# Shaping an antibody Fv against a MerR-like protein

The target is a MerR-like DNA binding protein from Pedobacter, and its sequence here may represent a single domain. The site is mostly helical, mixing hydrophobic and charged side chains, with a few loop residues alongside.

Target sequence: MENELITIRDYCVNYAIDPSFIQALEESGLIVLTIIDGNKFLHFEQLMEMDRYVHFHYDLEINIEGIDAIMNLLQKVKHMQHEIEHLKTHIHIHEGH

Starting Fv: VH: EVQLVESGAEVKKPGSSVKVSCKASGYIFYFYDIHWVRQAPGQGLEWMGGIATLLGRAYYAQKFQGRVTITADESTSTAYMELSSLRSEDTAVYYCARTDFIPMDYFDVWGQGTTVTVSS VL: QSALTQPASVSGSLGQSVTISCTGTSSGGRLEYYFSWYQQHPGKAPNLMIYETTRASGVSNRFSGSKSGNTASLTISGLQAEDEADYYCSSVFFRHRFVFGGGTKLTVL

Here is the predicted structure of the unmutated complex.
């Protein structure tokens, strides 16, 4: 479960990523790195999440502040969608009487 | 009802360009990316590229970089794919399909397909 | 010549089960992360069946997906005539670049 790790250095070299981008993601709380003996790692399970941030930044030209705003807005939209579905259920039950 | 409706069949000569449209309805257009996937006769599916409709930013499969242009018009909820310098091997059915902006992992709705025939 | 390898064809009898495999490669600098499955009847657009191990809305519970390592599997139980179709897997690669497998033709005997 915790057996596949990649150092941030190796990740950045393999994908041609600026290490400062990863640092900014961590400082913004967008990703949590695993620390072992002072070295920072990603779990393989985090690679899809990282790929989304990399795509946003390098393909879509969104800065860290934009990525943070997008992720926070999506949480709010998901909450609002849940509330709408809950309210719809109550309206149908009430109207069914 | 969520729908992607594509423009009609095209017959083109080699060396020309084709522009296929994909009109979206039944959902909020900028919440989803639009992608283009083609299928040559008797062949499999081939992803060509997509566009983040929220931002108007396109991204492409390396094979098509430089020949394909993907755009979107938010006011009409329509995406476009233009393929230039057509060759006979570009004869295919061209599908549009959408992914959620996040998670951007699978194609949940597809257009009906647009047949493009390239012949001399 | 896809980075995702599927068998070209599989067959099964009515009422039996079949499994279609989709194997990715580690070439290209990373592992394949997500798999999805699409059914395509002749002359029709593809339809989403499974993303990872989740069935798409309206898809029969006779369809199930699983993944082990770089191999995804689509299992169809209780085969019916309408299951005869082409089946494609897809995965996401670096920078959300999508790829499809070569497709598998399912024949129901």
């Amino acid at each position: 479960m915790e057996n596949e790790l990649i150092t941030i250095r190796d990740y950045c070299v393999n994908y041609a990523i600026d290490p400062s981008f990863i640092q900014a993601l961590e400082e913004s709380g967008l990703i949590v790195l695993t620390i072992i003996d002072g070295n920072k790692f990603l779990h393989f399970e985090q690679l899809m999440e990282m790929d989304r941030y990399v795509h946003f930044h390098y393909d879509l030209e969104i800065n860290i502040e934009g990525i943070d705003a997008i992720m926070n807005l999506l949480q709010k939209v998901k909450h609002m969608q849940h509330e709408i579905e809950h309210l719809k259920t109550h309206i149908h039950i009430h109207e069914g009487h | 009802e969520v729908q992607l409706v594509e423009s009609g069949a095209e017959v083109k000569k080699p060396g020309s360009s084709v522009k296929v449209s994909c009109k979206a309805s039944g959902y909020i257009f900028y919440f989803y990316d639009i992608h283009w996937v083609r299928q040559a006769p008797g062949q499999g599916l081939e992803w060509m590229g997509g566009i983040a409709t929220l931002l108007g930013r396109a991204y492409y499969a390396q094979k098509f970089q430089g020949r394909v242009t993907i755009t979107a018009d938010e006011s009409t909820s329509t995406a476009y794919m233009e393929l230039s310098s057509l060759r006979s091997e570009d004869t295919a059915v061209y599908y549009c399909a959408r992914t959620d902006f996040i998670p951007m992992d699978y194609f949940d709705v597809w257009g009906q397909g647009t047949t493009v025939t390239v012949s001399s | 010549q896809s980075a995702l390898t599927q068998p070209a064809s599989v067959s099964g009898s009515l009422g039996q089960s079949v499994t279609i495999s989709c194997t990715g490669t580690s070439s290209g600098g990373r592992l394949e992360y997500y798999f999805s499955w699409y059914q395509q009847h002749p002359g029709k657009a593809p339809n989403l069946m499974i993303y990872e191990t989740t069935r798409a809305s309206g898809v029969s519970n006779r369809f199930s997906g699983s993944k082990s390592g770089n191999t995804a599997s689509l299992t169809i139980s209780g085969l019916q005539a309408e299951d005869e179709a082409d089946y494609y897997c897809s995965s996401v690669f670096f920078r959300h670049r999508f790829v499809f497998g070569g497709g598998t033709k399912l024949t129901v005997l």

All structures and all effects on binding come from computational models of the complex, not from measurement. Numbering runs sequentially along each chain. Antibody residues carry VH or VL, and residues without a prefix belong to the target. Each step is made on the running best and compared with it.

## The VH loops

VH R57K, in CDR-H2, makes predicted binding stronger and becomes the running best. Arginine lies against L60 and E61, forms a salt bridge with E61 and hydrogen bonds to the L60 backbone. Lysine keeps only the L60 packing and the salt bridge. The gain may therefore come from adjustments elsewhere, such as VH Y59 reaching D59.

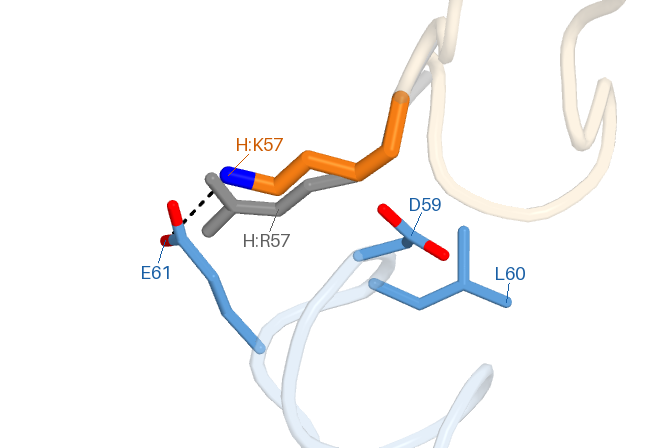
VH R57K beside D59, L60 and E61, with the old side chain gray, the new one orange and target residues blue. These views use one predicted model apiece and draw its polar contacts as dashes; the text goes by what most predictions agree on, which may be fewer bonds.

VH Y30F+P103E is computed to be favorable, and both substitutions are carried forward. Neither aromatic residue at VH 30, in CDR-H1, holds a steady target contact here. In CDR-H3, a proline that only grazes R52 gives way to a glutamate that hydrogen bonds to Q75. Nearby, VH D100 gains a salt bridge with K78, and VH F31 meets L74 and V77. The new polar contacts plausibly help, but neither substitution can be credited alone.

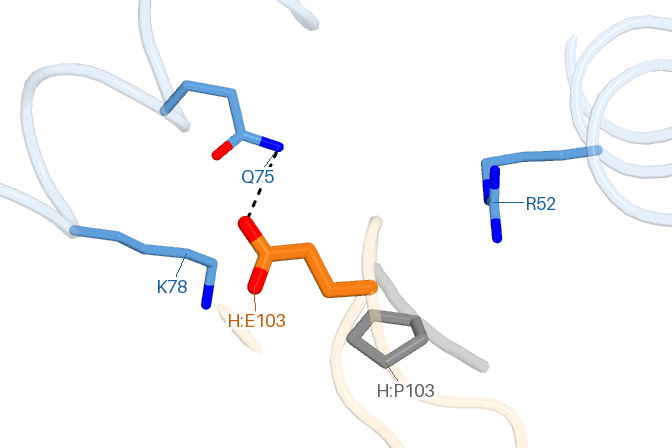
VH P103E with target residues R52, Q75 and K78.

With VH K57W+Y59L, in CDR-H2, predicted binding is far weaker, and the pair is dropped. It removes the lysine that pairs with E61 and the tyrosine that rests on H55, D59 and L60. The variant cannot be placed reliably on the target, so its contacts are unknown. Lost charge pairing and altered shape are both possible causes.

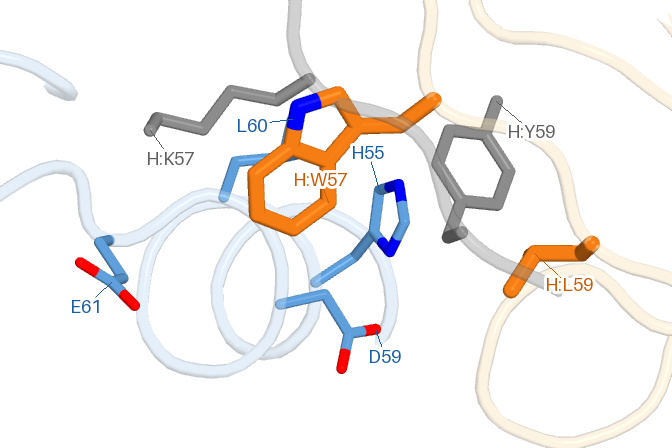
VH K57W+Y59L with target residues H55, D59, L60 and E61.

## The VL loops around Y15 and D51

VL F94L, in CDR-L3, is computed to be unfavorable, so phenylalanine stays. Both side chains touch Y15, but VL V92 loses M48 in the variant, while VL L31 gains Y15. A flat aromatic ring may fit against the target's tyrosine better than a branched leucine does.

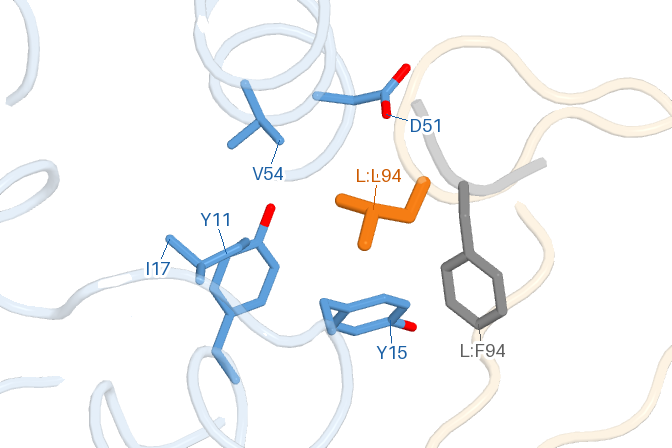
VL F94L among target residues Y11, Y15, I17, D51 and V54.

VL R30I+H96E weakens predicted binding and is set aside. In CDR-L1, where arginine only brushes Y15, isoleucine contacts I6 and Y15 and makes a backbone hydrogen bond to Y15. In CDR-L3, histidine hydrogen bonds to D51 and nestles among D51, R52 and H55, whereas glutamate finds no lasting partner. The salt bridge from VH D105 to R52 also disappears. Repulsion between the new glutamate and D51 is a reasonable inference, although this step does not isolate it.

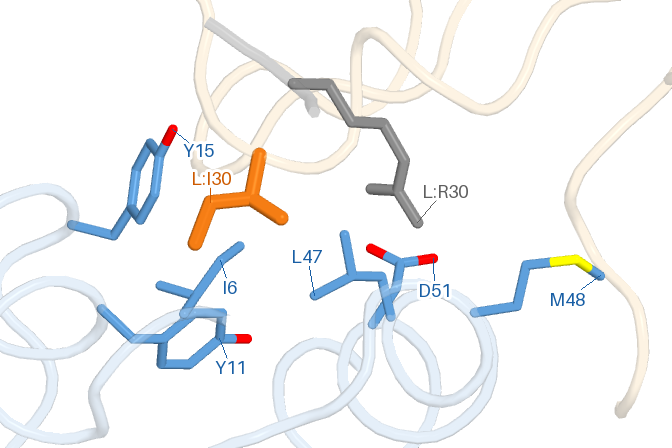
VL R30I with target residues I6, Y11, Y15, L47, M48 and D51.

## VH beside L60 and Q75

Predicted binding is far weaker with VH A52L, in CDR-H2, so alanine is retained. Either residue touches L60, but with leucine present, VH L55 and VH F101 both lose L60, and VH Y59 loses D59. The larger side chain seems to crowd its neighbors off the target.

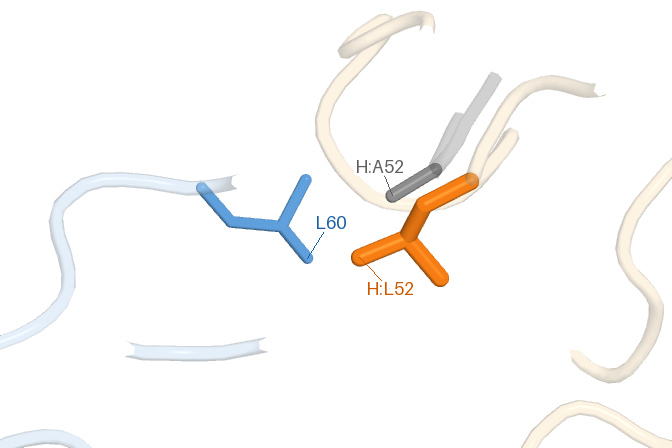
VH A52L beside target residue L60.

VH E103D, in CDR-H3, is computed to be unfavorable and is not kept. Aspartate has the same charge but is one methylene shorter, and it trades the hydrogen bond to Q75 for a salt bridge with K78. Since K78 already pairs with VH D100, a second acid may add less than glutamate's longer reach provides.

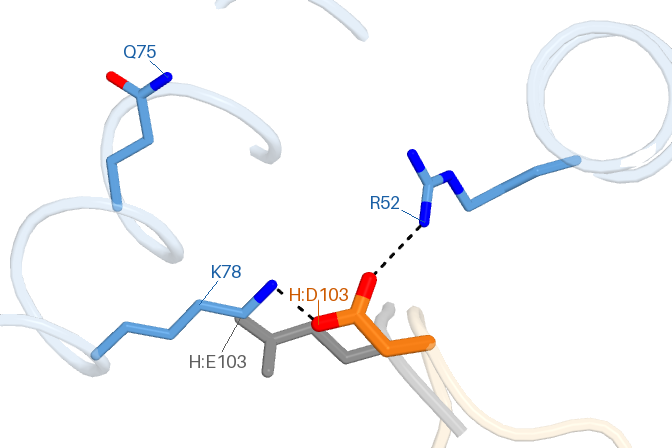
VH E103D with target residues R52, Q75 and K78.

## CDR-L1 and CDR-L3

VL G29V leaves predicted binding about the same, and the running best stands. Glycine in CDR-L1 scarcely reaches Y15, while valine meets I6 and N14. Meanwhile VL R95 loses its packing against D59, as does VL H96 against D51 and R52. Gains in one loop may be offset in the other.

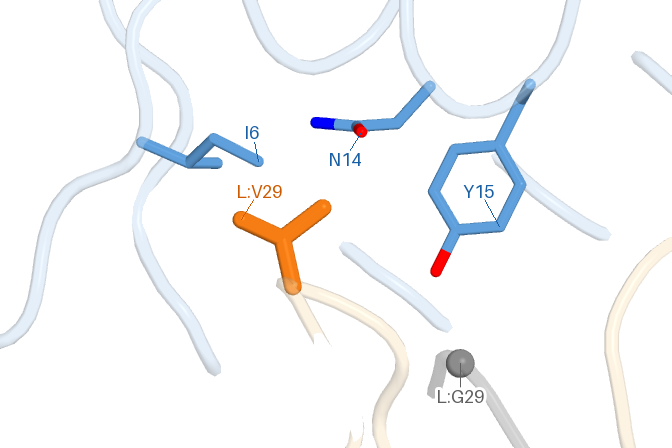
VL G29V near I6, N14 and Y15, with the old binder overlaid on the new pose.

VL L31G, also in CDR-L1, gives weaker predicted binding and is discarded. Leucine covers F44 and L47, whereas glycine makes only glancing contact with F44. Removing the side chain probably costs hydrophobic burial and may also loosen the loop.

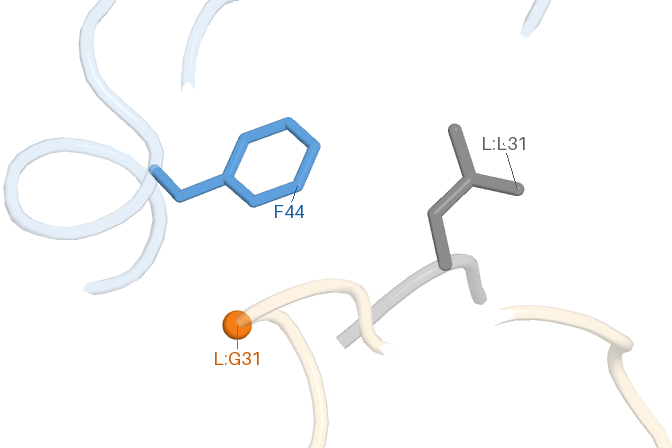
VL L31G near F44, with the old binder overlaid on the new pose.

VL H96R, in CDR-L3, is computed to be roughly neutral, so histidine remains. Arginine preserves the backbone hydrogen bond to D51 and the packing against R52 and H55. It adds a salt bridge with D51 and a hydrogen bond to the M48 backbone, but brings positive charge close to R52, which may cancel the benefit.

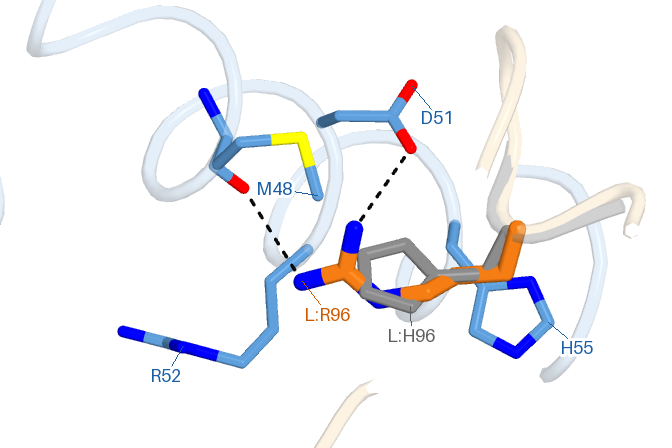
VL H96R with target residues M48, D51, R52 and H55.

## The K78 helix and the Y15 patch

For VH F31V+VL R95W, predicted binding is essentially unchanged, and neither substitution is kept. In CDR-H1, valine touches K78 in place of phenylalanine's L74, V77 and Q81. In CDR-L3, tryptophan gives up arginine's salt bridge with D59 and backbone hydrogen bond to H55, but gains packing with I17 and Y58 and a hydrogen bond to the Y15 backbone. Each substitution could be neutral, or their effects could cancel.

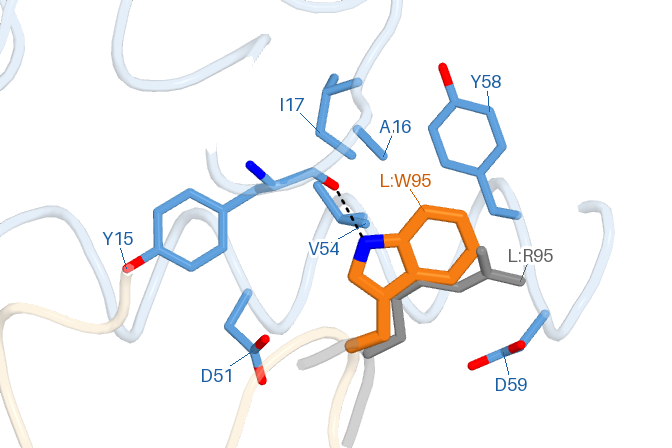
VL R95W with target residues Y15, A16, I17, D51, V54, Y58 and D59.

VH D100R, a charge reversal in CDR-H3, is computed to be unfavorable, and aspartate stays. The salt bridge with K78 vanishes, and arginine merely skims V77 and Q81. VH F31 also loses L74 and V77, and VH F101 loses L74. The charge pair may help hold these hydrophobic residues against the helix.

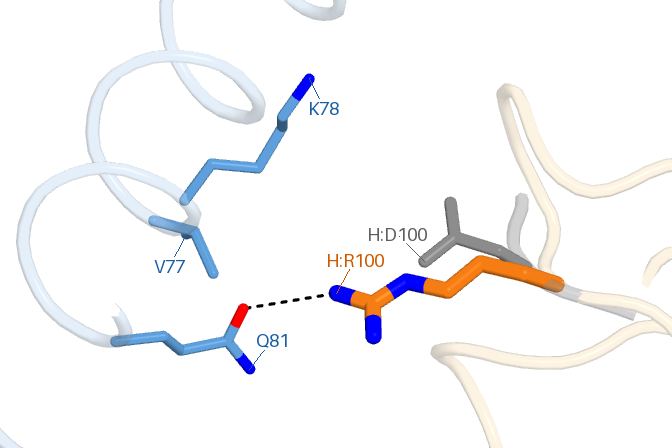
VH D100R with target residues V77, K78 and Q81.

VL R30N makes no appreciable difference to predicted binding, so arginine is retained. In this comparison both CDR-L1 residues have only marginal contact with Y15, which may explain why the positive charge is dispensable.

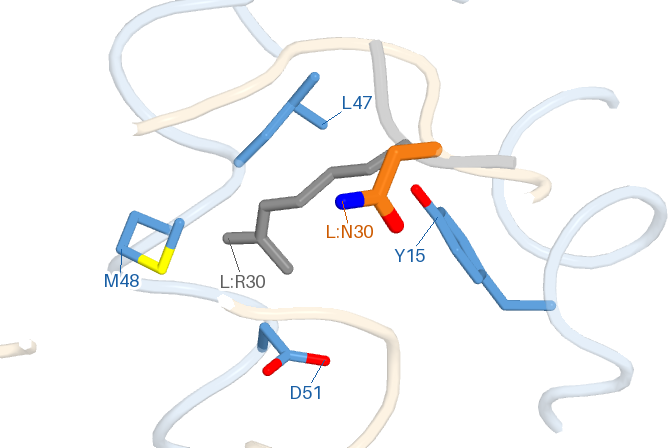
VL R30N with target residues Y15, L47, M48 and D51.

With VH F31L, in CDR-H1, predicted binding is stronger, and this variant becomes the running best. Leucine keeps L74 and V77 and contacts K78 instead of Q81, while VH F30 settles against L74. Leucine may suit this helical surface by being less bulky than phenylalanine yet longer than valine, which misses L74 and V77.

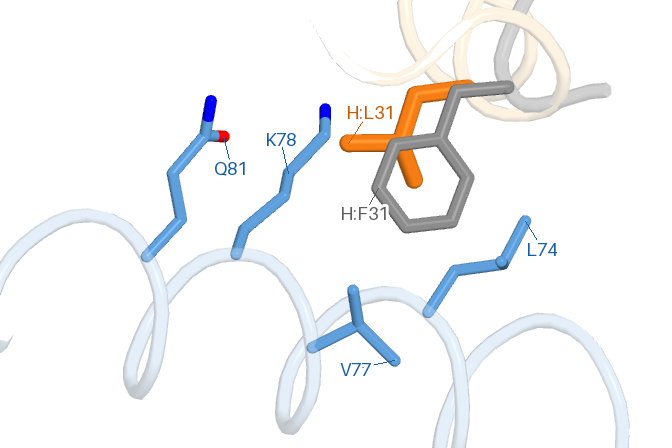
VH F31L with target residues L74, V77, K78 and Q81.

## Packing at H55 and M48

VH Y59I+VL V92I is computed to be about neutral and is not carried forward. Isoleucine in CDR-H2 retains tyrosine's contacts with H55 and D59, and isoleucine in CDR-L3 retains valine's contact with M48. VL R95 loses its backbone hydrogen bond to H55, but the preserved packing is consistent with little net change.

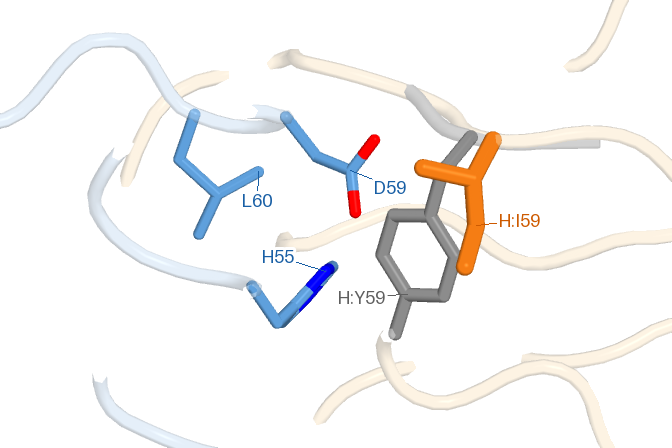
VH Y59I with target residues H55, D59 and L60.

## The whole interface

The best design overall carries VH Y30F+F31L+R57K+P103E, with VL unchanged. Its interface is modelled with confidence, and its predicted binding is far stronger than that of the start.

Final Fv: VH: EVQLVESGAEVKKPGSSVKVSCKASGYIFFLYDIHWVRQAPGQGLEWMGGIATLLGKAYYAQKFQGRVTITADESTSTAYMELSSLRSEDTAVYYCARTDFIEMDYFDVWGQGTTVTVSS VL: QSALTQPASVSGSLGQSVTISCTGTSSGGRLEYYFSWYQQHPGKAPNLMIYETTRASGVSNRFSGSKSGNTASLTISGLQAEDEADYYCSSVFFRHRFVFGGGTKLTVL

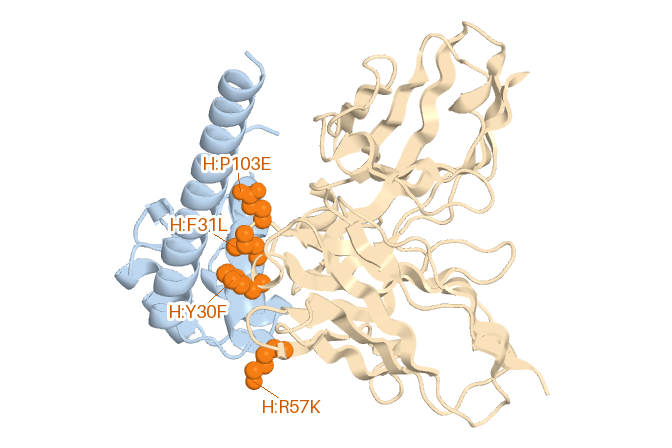
The final complex, with the target pale blue, the binder pale orange and side chains that differ from the start as orange spheres.

Along the helix from L74 to Q81, the predictions favor hydrophobic packing flanked by acids: leucine at VH 31, VH F101 and VH I102 against L74, and VH D100 paired with K78. Glutamate is preferred to aspartate at VH 103, although its hydrogen bond to Q75 is not a steady feature of the final model. Around L60 and E61, they favor a small residue at VH 52 and lysine at VH 57.

On the VL side, they favor an aromatic ring at VL 94 against Y15, a hydrophobic side chain at VL 31 near L47, and histidine or arginine at VL 96 to engage D51. VL 29 and VL 30 appear more tolerant. The changes to avoid are added bulk at VH 52, positive charge at VH 100, loss of the VL 31 side chain, the VH K57W+Y59L pair and, probably, an acid facing D51.